Review of a minibinder against the PqqA binding protein from Pseudomonadota

Target sequence: MGEPRRVAFDHSVPLSIAKYFRFQWEPAQNCHVLLYPEGMVKLPGSAGEIMKRVDGTKSLDSIVEALQSAFPEAPDLRADVVDFLEVAHGNGWIRPANAQ

Starting binder sequence: NPFNTPYSILRKAIKIAKELQNEKNKEAYAKVLMILFTANEEEHVKELEKLIKETKDKDLKKALKMILKELKKVLKKMKKERAKQ

A model of the two together, with the target as the first chain:
């Protein structure tokens, strides 16, 4: 992994988890995880909830809508989603559909 | 509610978007976001303190210390609010 950074992308294009990673619930960690050949990234709390909706069909905008429905009391939900997904994009965990 | 976290409060409190024009502050905040999203809440301060110790760039270390100070303030605030309930 390189240095952590945030990389912006078009919020209207569908997102998928990059094929190098496998996203799943990990009982031993009591959270979702992102598995890859060299290790594991924990995605507790909101990180796991956001990543659950990265399914190849939803854009960032659509994920925000889905999470607003699921957590109507959450403040600044969009800002959290943007920050997480930009970090995820910068780490190569997700792939926007129109990525060149 | 997984979205009522120190991160959301921290962003509001220090207005990070307005302070991200400096490349070291941008780099520092990205490293902190990684900790906030990939470690449990009880580990956030310890993980950030470890990162600060391991950071040799003096400007980056200064930025990380500033963020640590704000994170501790936010966590103390949340602890007080939870105790009132």
């Amino acid at each position: 992994m390189g240095e952590p950074r945030r990389v912006a992308f078009d919020h209207s294009v569908p997102l998928s988890i990059a094929k190098y990673f496998r996203f799943q619930w990990e009982p031993a960690q009591n959270c979702h995880v992102l598995l890859y050949p060299e290790g594991m990234v924990k995605l507790p709390g909101s990180a796991g909830e956001i990543m659950k909706r990265v399914d190849g069909t939803k854009s960032l905008d659509s994920i925000v809508e889905a999470l607003q429905s699921a957590f109507p009391e959450a403040p600044d939900l969009r800002a959290d989603v943007v920050d997480f997904l930009e970090v995820a994009h910068g780490n190569g965990w997700i792939r926007p559909a129109n990525a060149q | 509610n997984p979205f009522n976290t120190p991160y959301s409060i921290l962003r509001k409190a220090i207005k990070i978007a307005k302070e991200l024009q400096n490349e070291k502050n941008k780099e520092a905040y990205a490293k902190v976001l990684m900790i906030l999203f990939t470690a449990n809440e009880e580990e956030h301060v310890k993980e950030l303190e470890k990162l600060i110790k391991e950071t040799k760039d003096k400007d980056l270390k200064k930025a990380l210390k500033m963020i640590l100070k704000e994170l501790k303030k936010v966590l103390k605030k949340m602890k007080k609010e939870r105790a009132k309930q």

Every structure described here, and every gain or loss in binding, was computed rather than measured.

1. The first mutant had alanine in place of the binder's Tyr7, a helix 1 residue that lay against the target's Asp80 and Asp83 and hydrogen-bonded to the latter. Against the starting design, predicted binding was stronger, and the swap was kept. Ala7 made no steady contact with the target. The hydrogen bond may not have repaid the cost of shielding two carboxylates from water with a bulky ring.

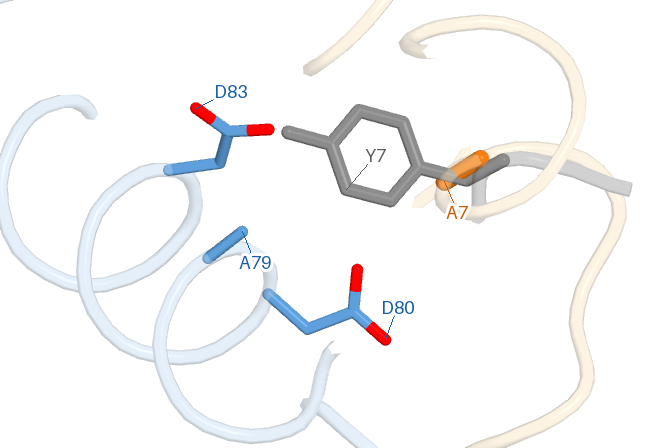
Alanine in place of Tyr7 near the target's Asp80 and Asp83, with the old side chain gray, the new one orange and target residues blue. Dashes in these pictures mark polar contacts in a single prediction; the text goes by what most predictions agree on, which may be fewer bonds.

2. Histidine went in place of Leu33, which rested against the target's Arg6, Asp83 and Val87 from binder helix 2. Predicted affinity was severely compromised relative to the best design so far, and leucine stayed. The mutant could not be placed reliably on the target. A polar ring probably suits Val87 and the aliphatic part of Arg6 less well than leucine does.

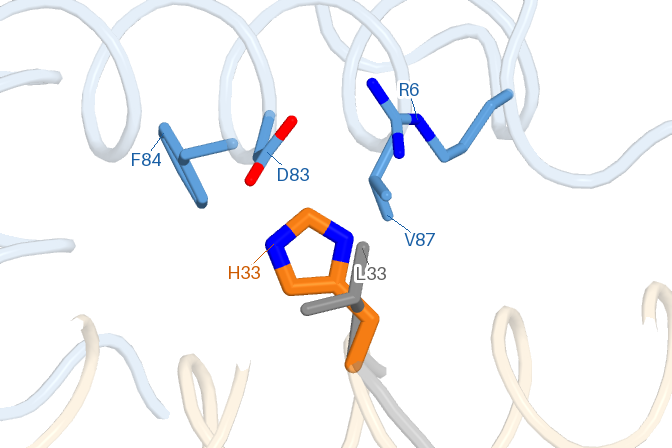
Histidine in place of Leu33, with the target's Arg6, Asp83, Phe84 and Val87.

3. This mutant combined leucine in place of Asn1, glycine in place of Arg11 and valine in place of Phe37. Asn1 had grazed the target's Phe71, Glu73 and Ala74; Arg11 had contacted its Ala79 and formed salt bridges with Asp80 and Asp83; Phe37 had touched its Ala47, Asp83 and Phe84. The prediction was that binding went sharply down, and the swaps were dropped. No dependable complex emerged. Losing either the salt bridges or the aromatic packing could account for that.

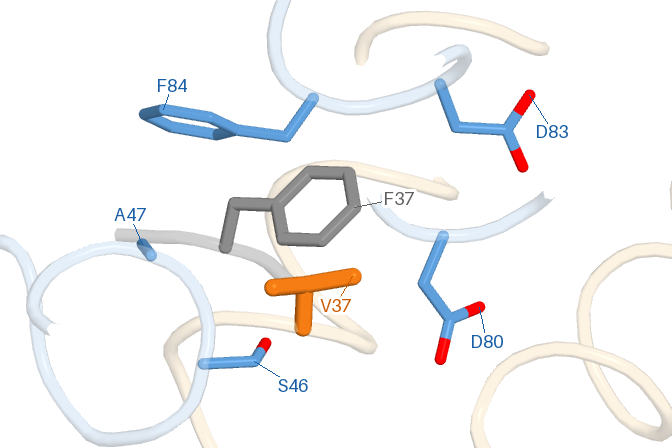
Valine in place of Phe37, overlaid on the earlier pose beside the target's Ala47, Asp83 and Phe84.

4. Next came histidine in place of Ile9, lysine in place of Ile16 and leucine in place of Met34. Only Met34 had steady partners, the target's Pro4 and Trp93. Against the best design so far, modelled binding was stronger, and all three swaps were carried forward. Leu34 kept the Trp93 contact, His9 and Lys16 made none, and the binder's Phe37 traded the target's Ala47 for Val87. The less flexible leucine may fit this hydrophobic patch better, but its contribution was not isolated.

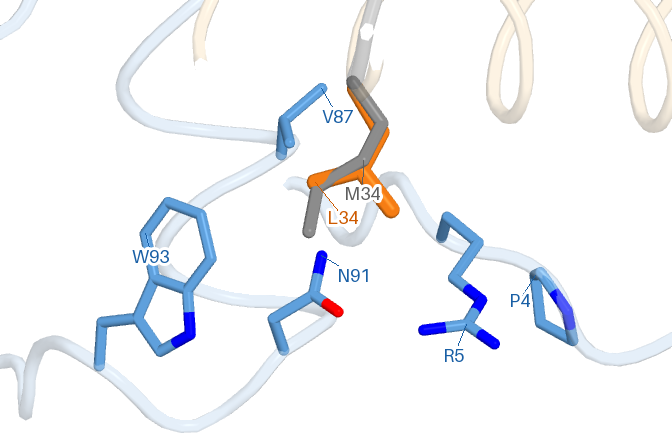
Leucine in place of Met34, with the target's Pro4, Val87 and Trp93.

5. Leucine went in place of Glu70, a residue in binder helix 4 with no lasting target contact. Predicted affinity improved, making this the best design so far. Leu70 also sat away from the target, so contacts do not explain the gain.

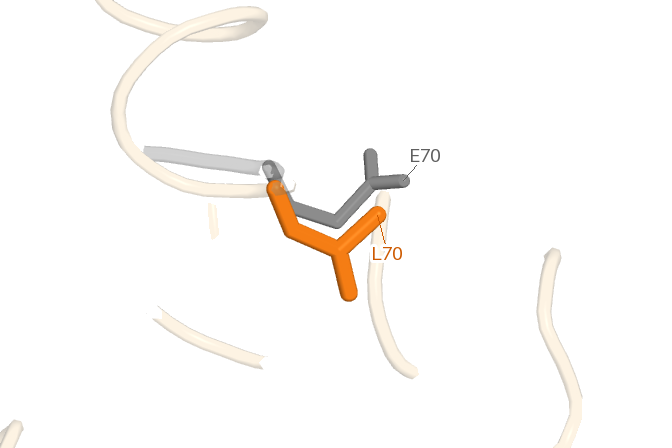
Leucine in place of Glu70, with no target residue near enough to draw.

6. Glutamate went in place of Phe3, which reached from the binder's N-terminal loop to the target's Ser46, Ile50, Leu67, Phe71, Ala74 and Leu77. The computed call was a steep drop in binding, and phenylalanine stayed. The binder's position became uncertain, probably because this largely hydrophobic pocket offers a buried charge little compensation.

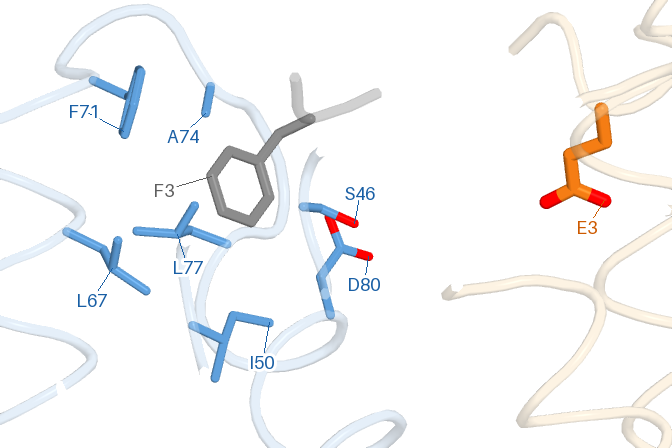
Glutamate in place of Phe3, overlaid on the earlier pose among the target's Ile50, Leu67, Phe71 and Leu77.

7. This mutant had serine in place of Pro2, a loop residue lying against the target's Gly45, Glu49 and Phe71. Compared with the best design so far, predicted binding was much weaker, and the swap was discarded. Ser2 only brushed that surface, although the binder's Asn1 and Phe37 gained contacts with the target's Ala74 and Ala47, respectively. Proline likely supplies both nonpolar packing and a stiff backbone next to Phe3.

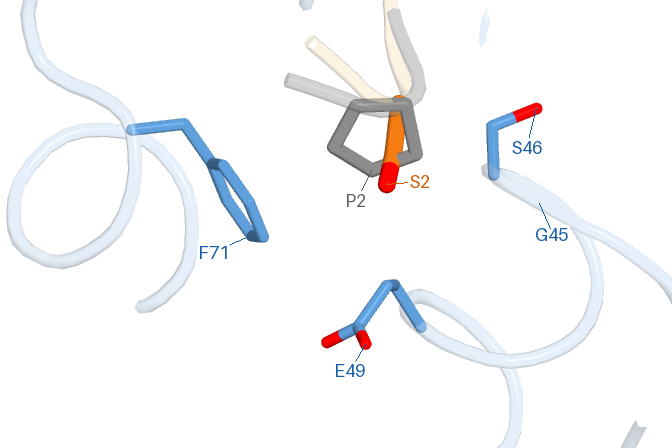
Serine in place of Pro2, with the target's Gly45, Ser46, Glu49 and Phe71.

8. Phenylalanine went in place of Arg11, the helix 1 residue that touched the target's Ala79 and paired with Asp80 and Asp83. Modelled affinity was badly compromised, so arginine remained. Phe11 found no steady partner, and the binder's Pro2 and Ala30 lost contacts. New salt bridges, from binder Lys15 to target Asp83 and binder Glu43 to target Lys42, did not compensate. The two aspartates appear to need a positive charge at position 11.

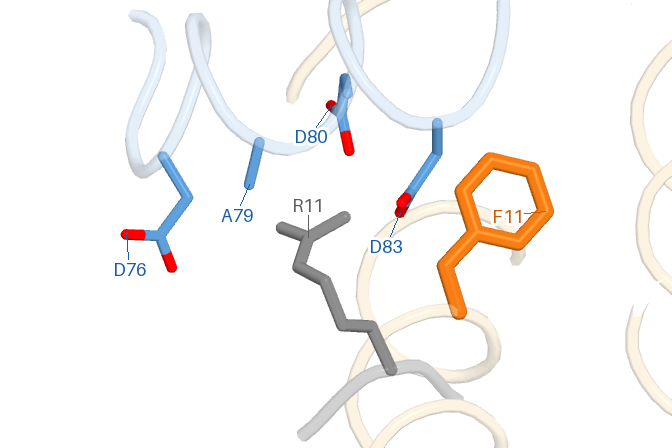
Phenylalanine in place of Arg11, with the target's Ala79, Asp80 and Asp83.

9. Tyrosine in place of Arg11 came with tyrosine in place of Glu27 and tryptophan in place of Lys31. Arg11 had bridged the target's aspartates, Glu27 had sat near its like-charged Glu3, and Lys31 had paired with that glutamate and touched its Pro4. Binding was predicted to fall a long way, and none was kept. The complex could not be modelled with confidence. Lost salt bridges plausibly outweighed any relief of repulsion, though the swaps cannot be separated.

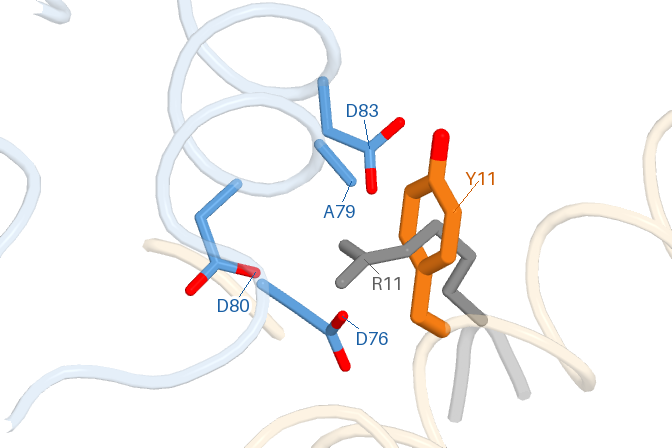
Tyrosine in place of Arg11, overlaid on the earlier pose near the target's Asp80 and Asp83.

10. Tyrosine went in place of Asn4, a binder loop residue touching the target's Pro75. Against the best design so far, expected binding was weaker, and asparagine stayed. Tyr4 held no steady contact, suggesting that the larger ring could not settle where asparagine had.

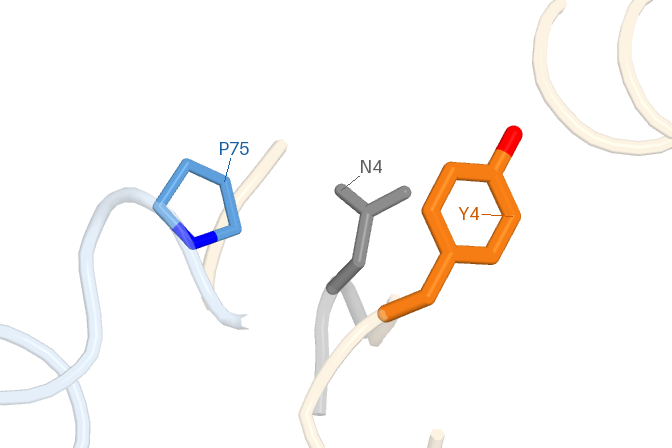
Tyrosine in place of Asn4, with the target's Pro75.

11. This mutant had isoleucine in place of Ala30, where binder helix 2 met the target's Arg5 and Arg6. Predicted affinity suffered greatly, and the swap was dropped. Ile30 lost those contacts, and the binder's Arg11 lost its salt bridge to the target's Asp83. A bulky, branched side chain may keep the helix from approaching closely.

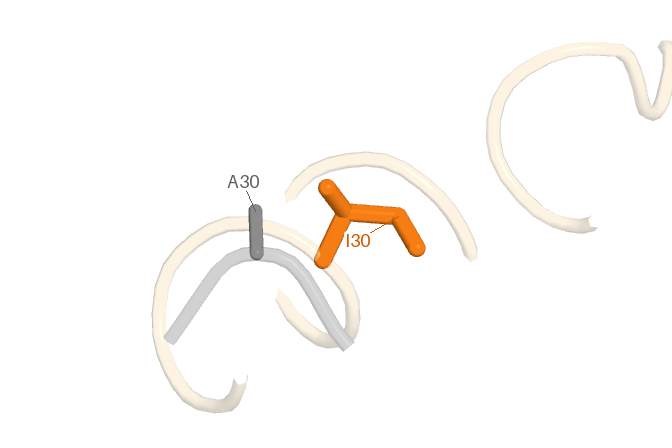
Isoleucine in place of Ala30, with the old binder overlaid on the new pose and no target residue near enough to draw.

12. Tryptophan went in place of the binder's Asn1, which only skimmed the target's Phe71, Glu73 and Ala74. The computed call was that binding went down, so asparagine remained. Trp1 did settle against the target's Ser46 and Phe71, and the contacts leave the loss unexplained.

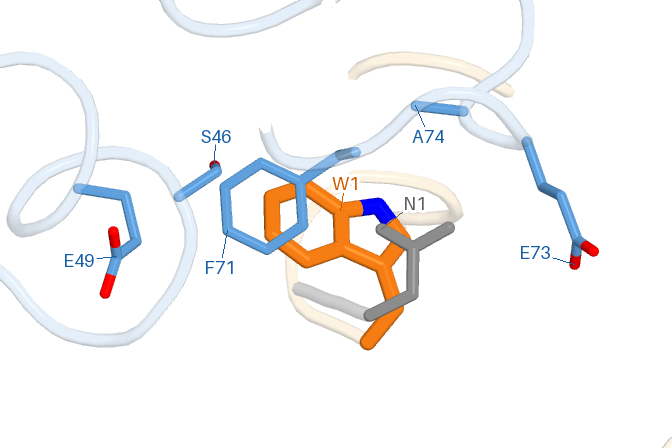
Tryptophan in place of Asn1, with the target's Ser46, Phe71, Glu73 and Ala74.

13. This mutant joined alanine in place of Pro2, tyrosine in place of Asn4 and alanine in place of Arg11. The old residues had met, respectively, the target's surface around Phe71, its Pro75 and its aspartate pair. Compared with the best design so far, modelled binding was far weaker, and all were discarded. No trustworthy arrangement was found. Each position had been sensitive to a single swap, so several losses may have added up.

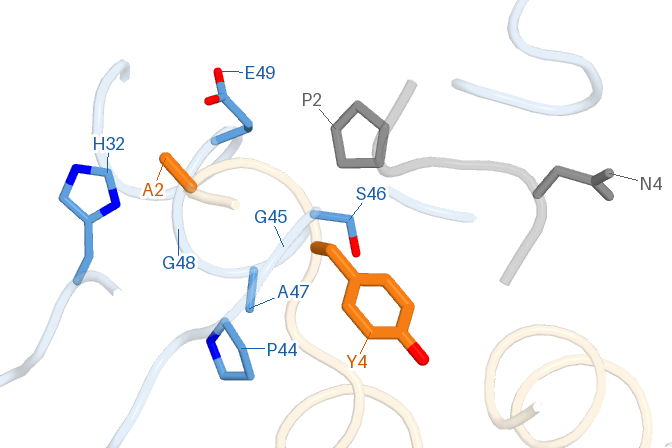
Alanine in place of Pro2 and tyrosine in place of Asn4, overlaid on the earlier pose near the target's Gly45, Ser46 and Glu49.

14. Valine went in place of Phe3, the occupant of the pocket lined by the target's Ile50, Leu67, Phe71 and Leu77. Expected affinity was heavily compromised, and phenylalanine stayed. The mutant had no reliable placement. Taken with the glutamate result, this suggests that the pocket needs a large side chain as well as a nonpolar one.

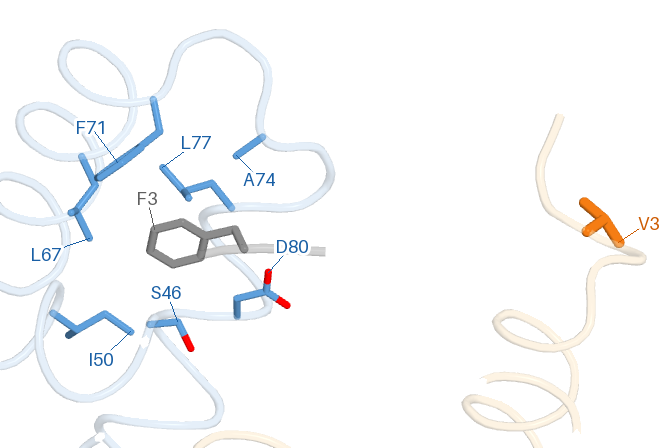
Valine in place of Phe3, overlaid on the earlier pose among the target's Ile50, Leu67, Phe71 and Leu77.

15. Asparagine went in place of Ser8, which hydrogen-bonded from binder helix 1 to the target's Asp80. Predicted binding was down, and serine was retained. Asn8 merely grazed the target's Asp76 and Asp80, while the binder's Phe37 regained target Ala47. Serine's short reach probably positions its hydroxyl in a way the longer amide cannot match.

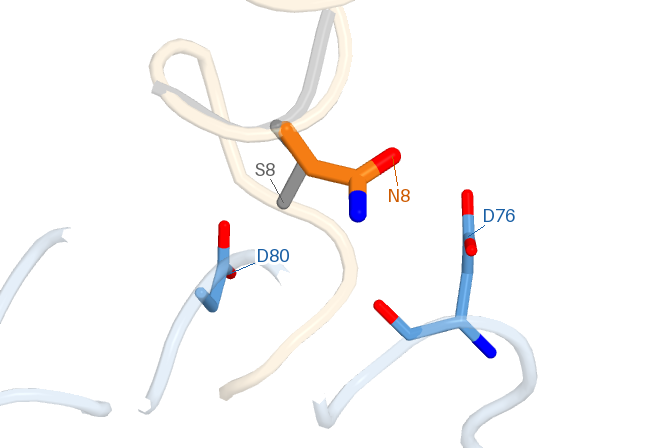
Asparagine in place of Ser8, with the target's Asp76 and Asp80.

16. This mutant had isoleucine in place of Phe37, which lay against the target's Asp83, Phe84 and Val87. Against the best design so far, computed binding was much weaker, and the swap was rejected. The binding arrangement was uncertain. Isoleucine, like the valine tried earlier with other swaps, probably lacks the reach and flat face to cover this target helix.

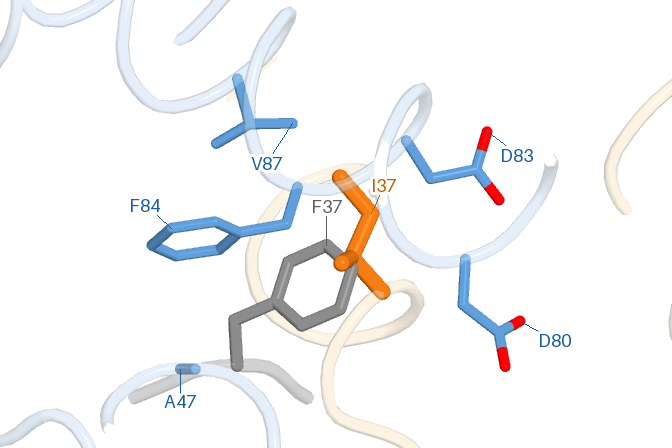
Isoleucine in place of Phe37, overlaid on the earlier pose beside the target's Asp83, Phe84 and Val87.

17. Lysine in place of Arg11 came with tyrosine in place of Ala30 and glutamine in place of Thr38. Arg11 had paired with the target's aspartates, Ala30 had met its Arg5 and Arg6, and Thr38 had touched its Val41 and Trp93. Predicted affinity was severely compromised, and none was adopted. No convincing complex emerged. Crowding at position 30 would agree with the isoleucine result, but whether lysine alone could replace arginine remained open.

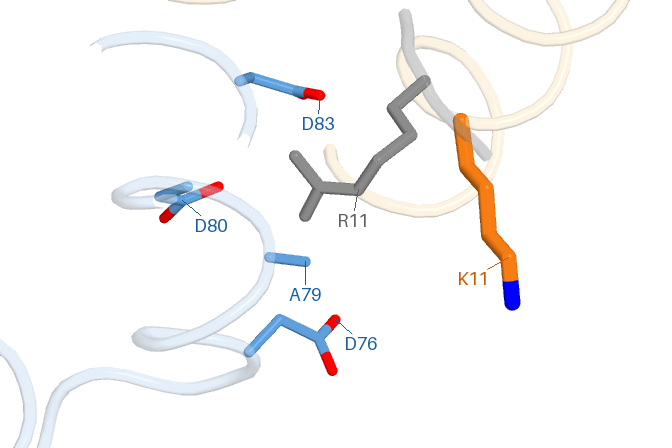
Lysine in place of Arg11, overlaid on the earlier pose near the target's Asp80 and Asp83.

The best design overall was mutant 5, with alanine in place of Tyr7, histidine in place of Ile9, lysine in place of Ile16, leucine in place of Met34 and leucine in place of Glu70. Its interface was modelled confidently, and its predicted binding was far stronger than the starting design's.

Final binder sequence: NPFNTPASHLRKAIKKAKELQNEKNKEAYAKVLLILFTANEEEHVKELEKLIKETKDKDLKKALKMILKLLKKVLKKMKKERAKQ

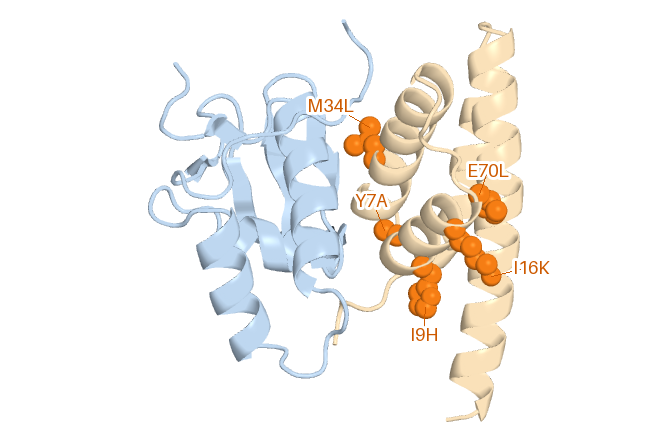
The final complex, with the target pale blue, the binder pale orange and side chains that differ from the start as orange spheres.

The predictions favor a binder with two aromatic anchors: Phe3 in the target's pocket around Ile50, Leu67, Phe71 and Leu77, and Phe37 against its Phe84 and Val87. In the binder's N-terminal loop they prefer a rigid Pro2 and modest side chains at positions 1 and 4. The target's Asp80 and Asp83 appear best served by the binder's positively charged Arg11 and short, hydrogen-bonding Ser8, with a small residue at position 7. Along binder helix 2, they favor a small Ala30 and a nonpolar Leu33, and accept leucine at 34 against the target's Trp93. They argue against shrinking either anchor, putting polar side chains at binder positions 2, 3 or 33, removing the charge at 11, or adding bulk at 1, 4, 8 or 30.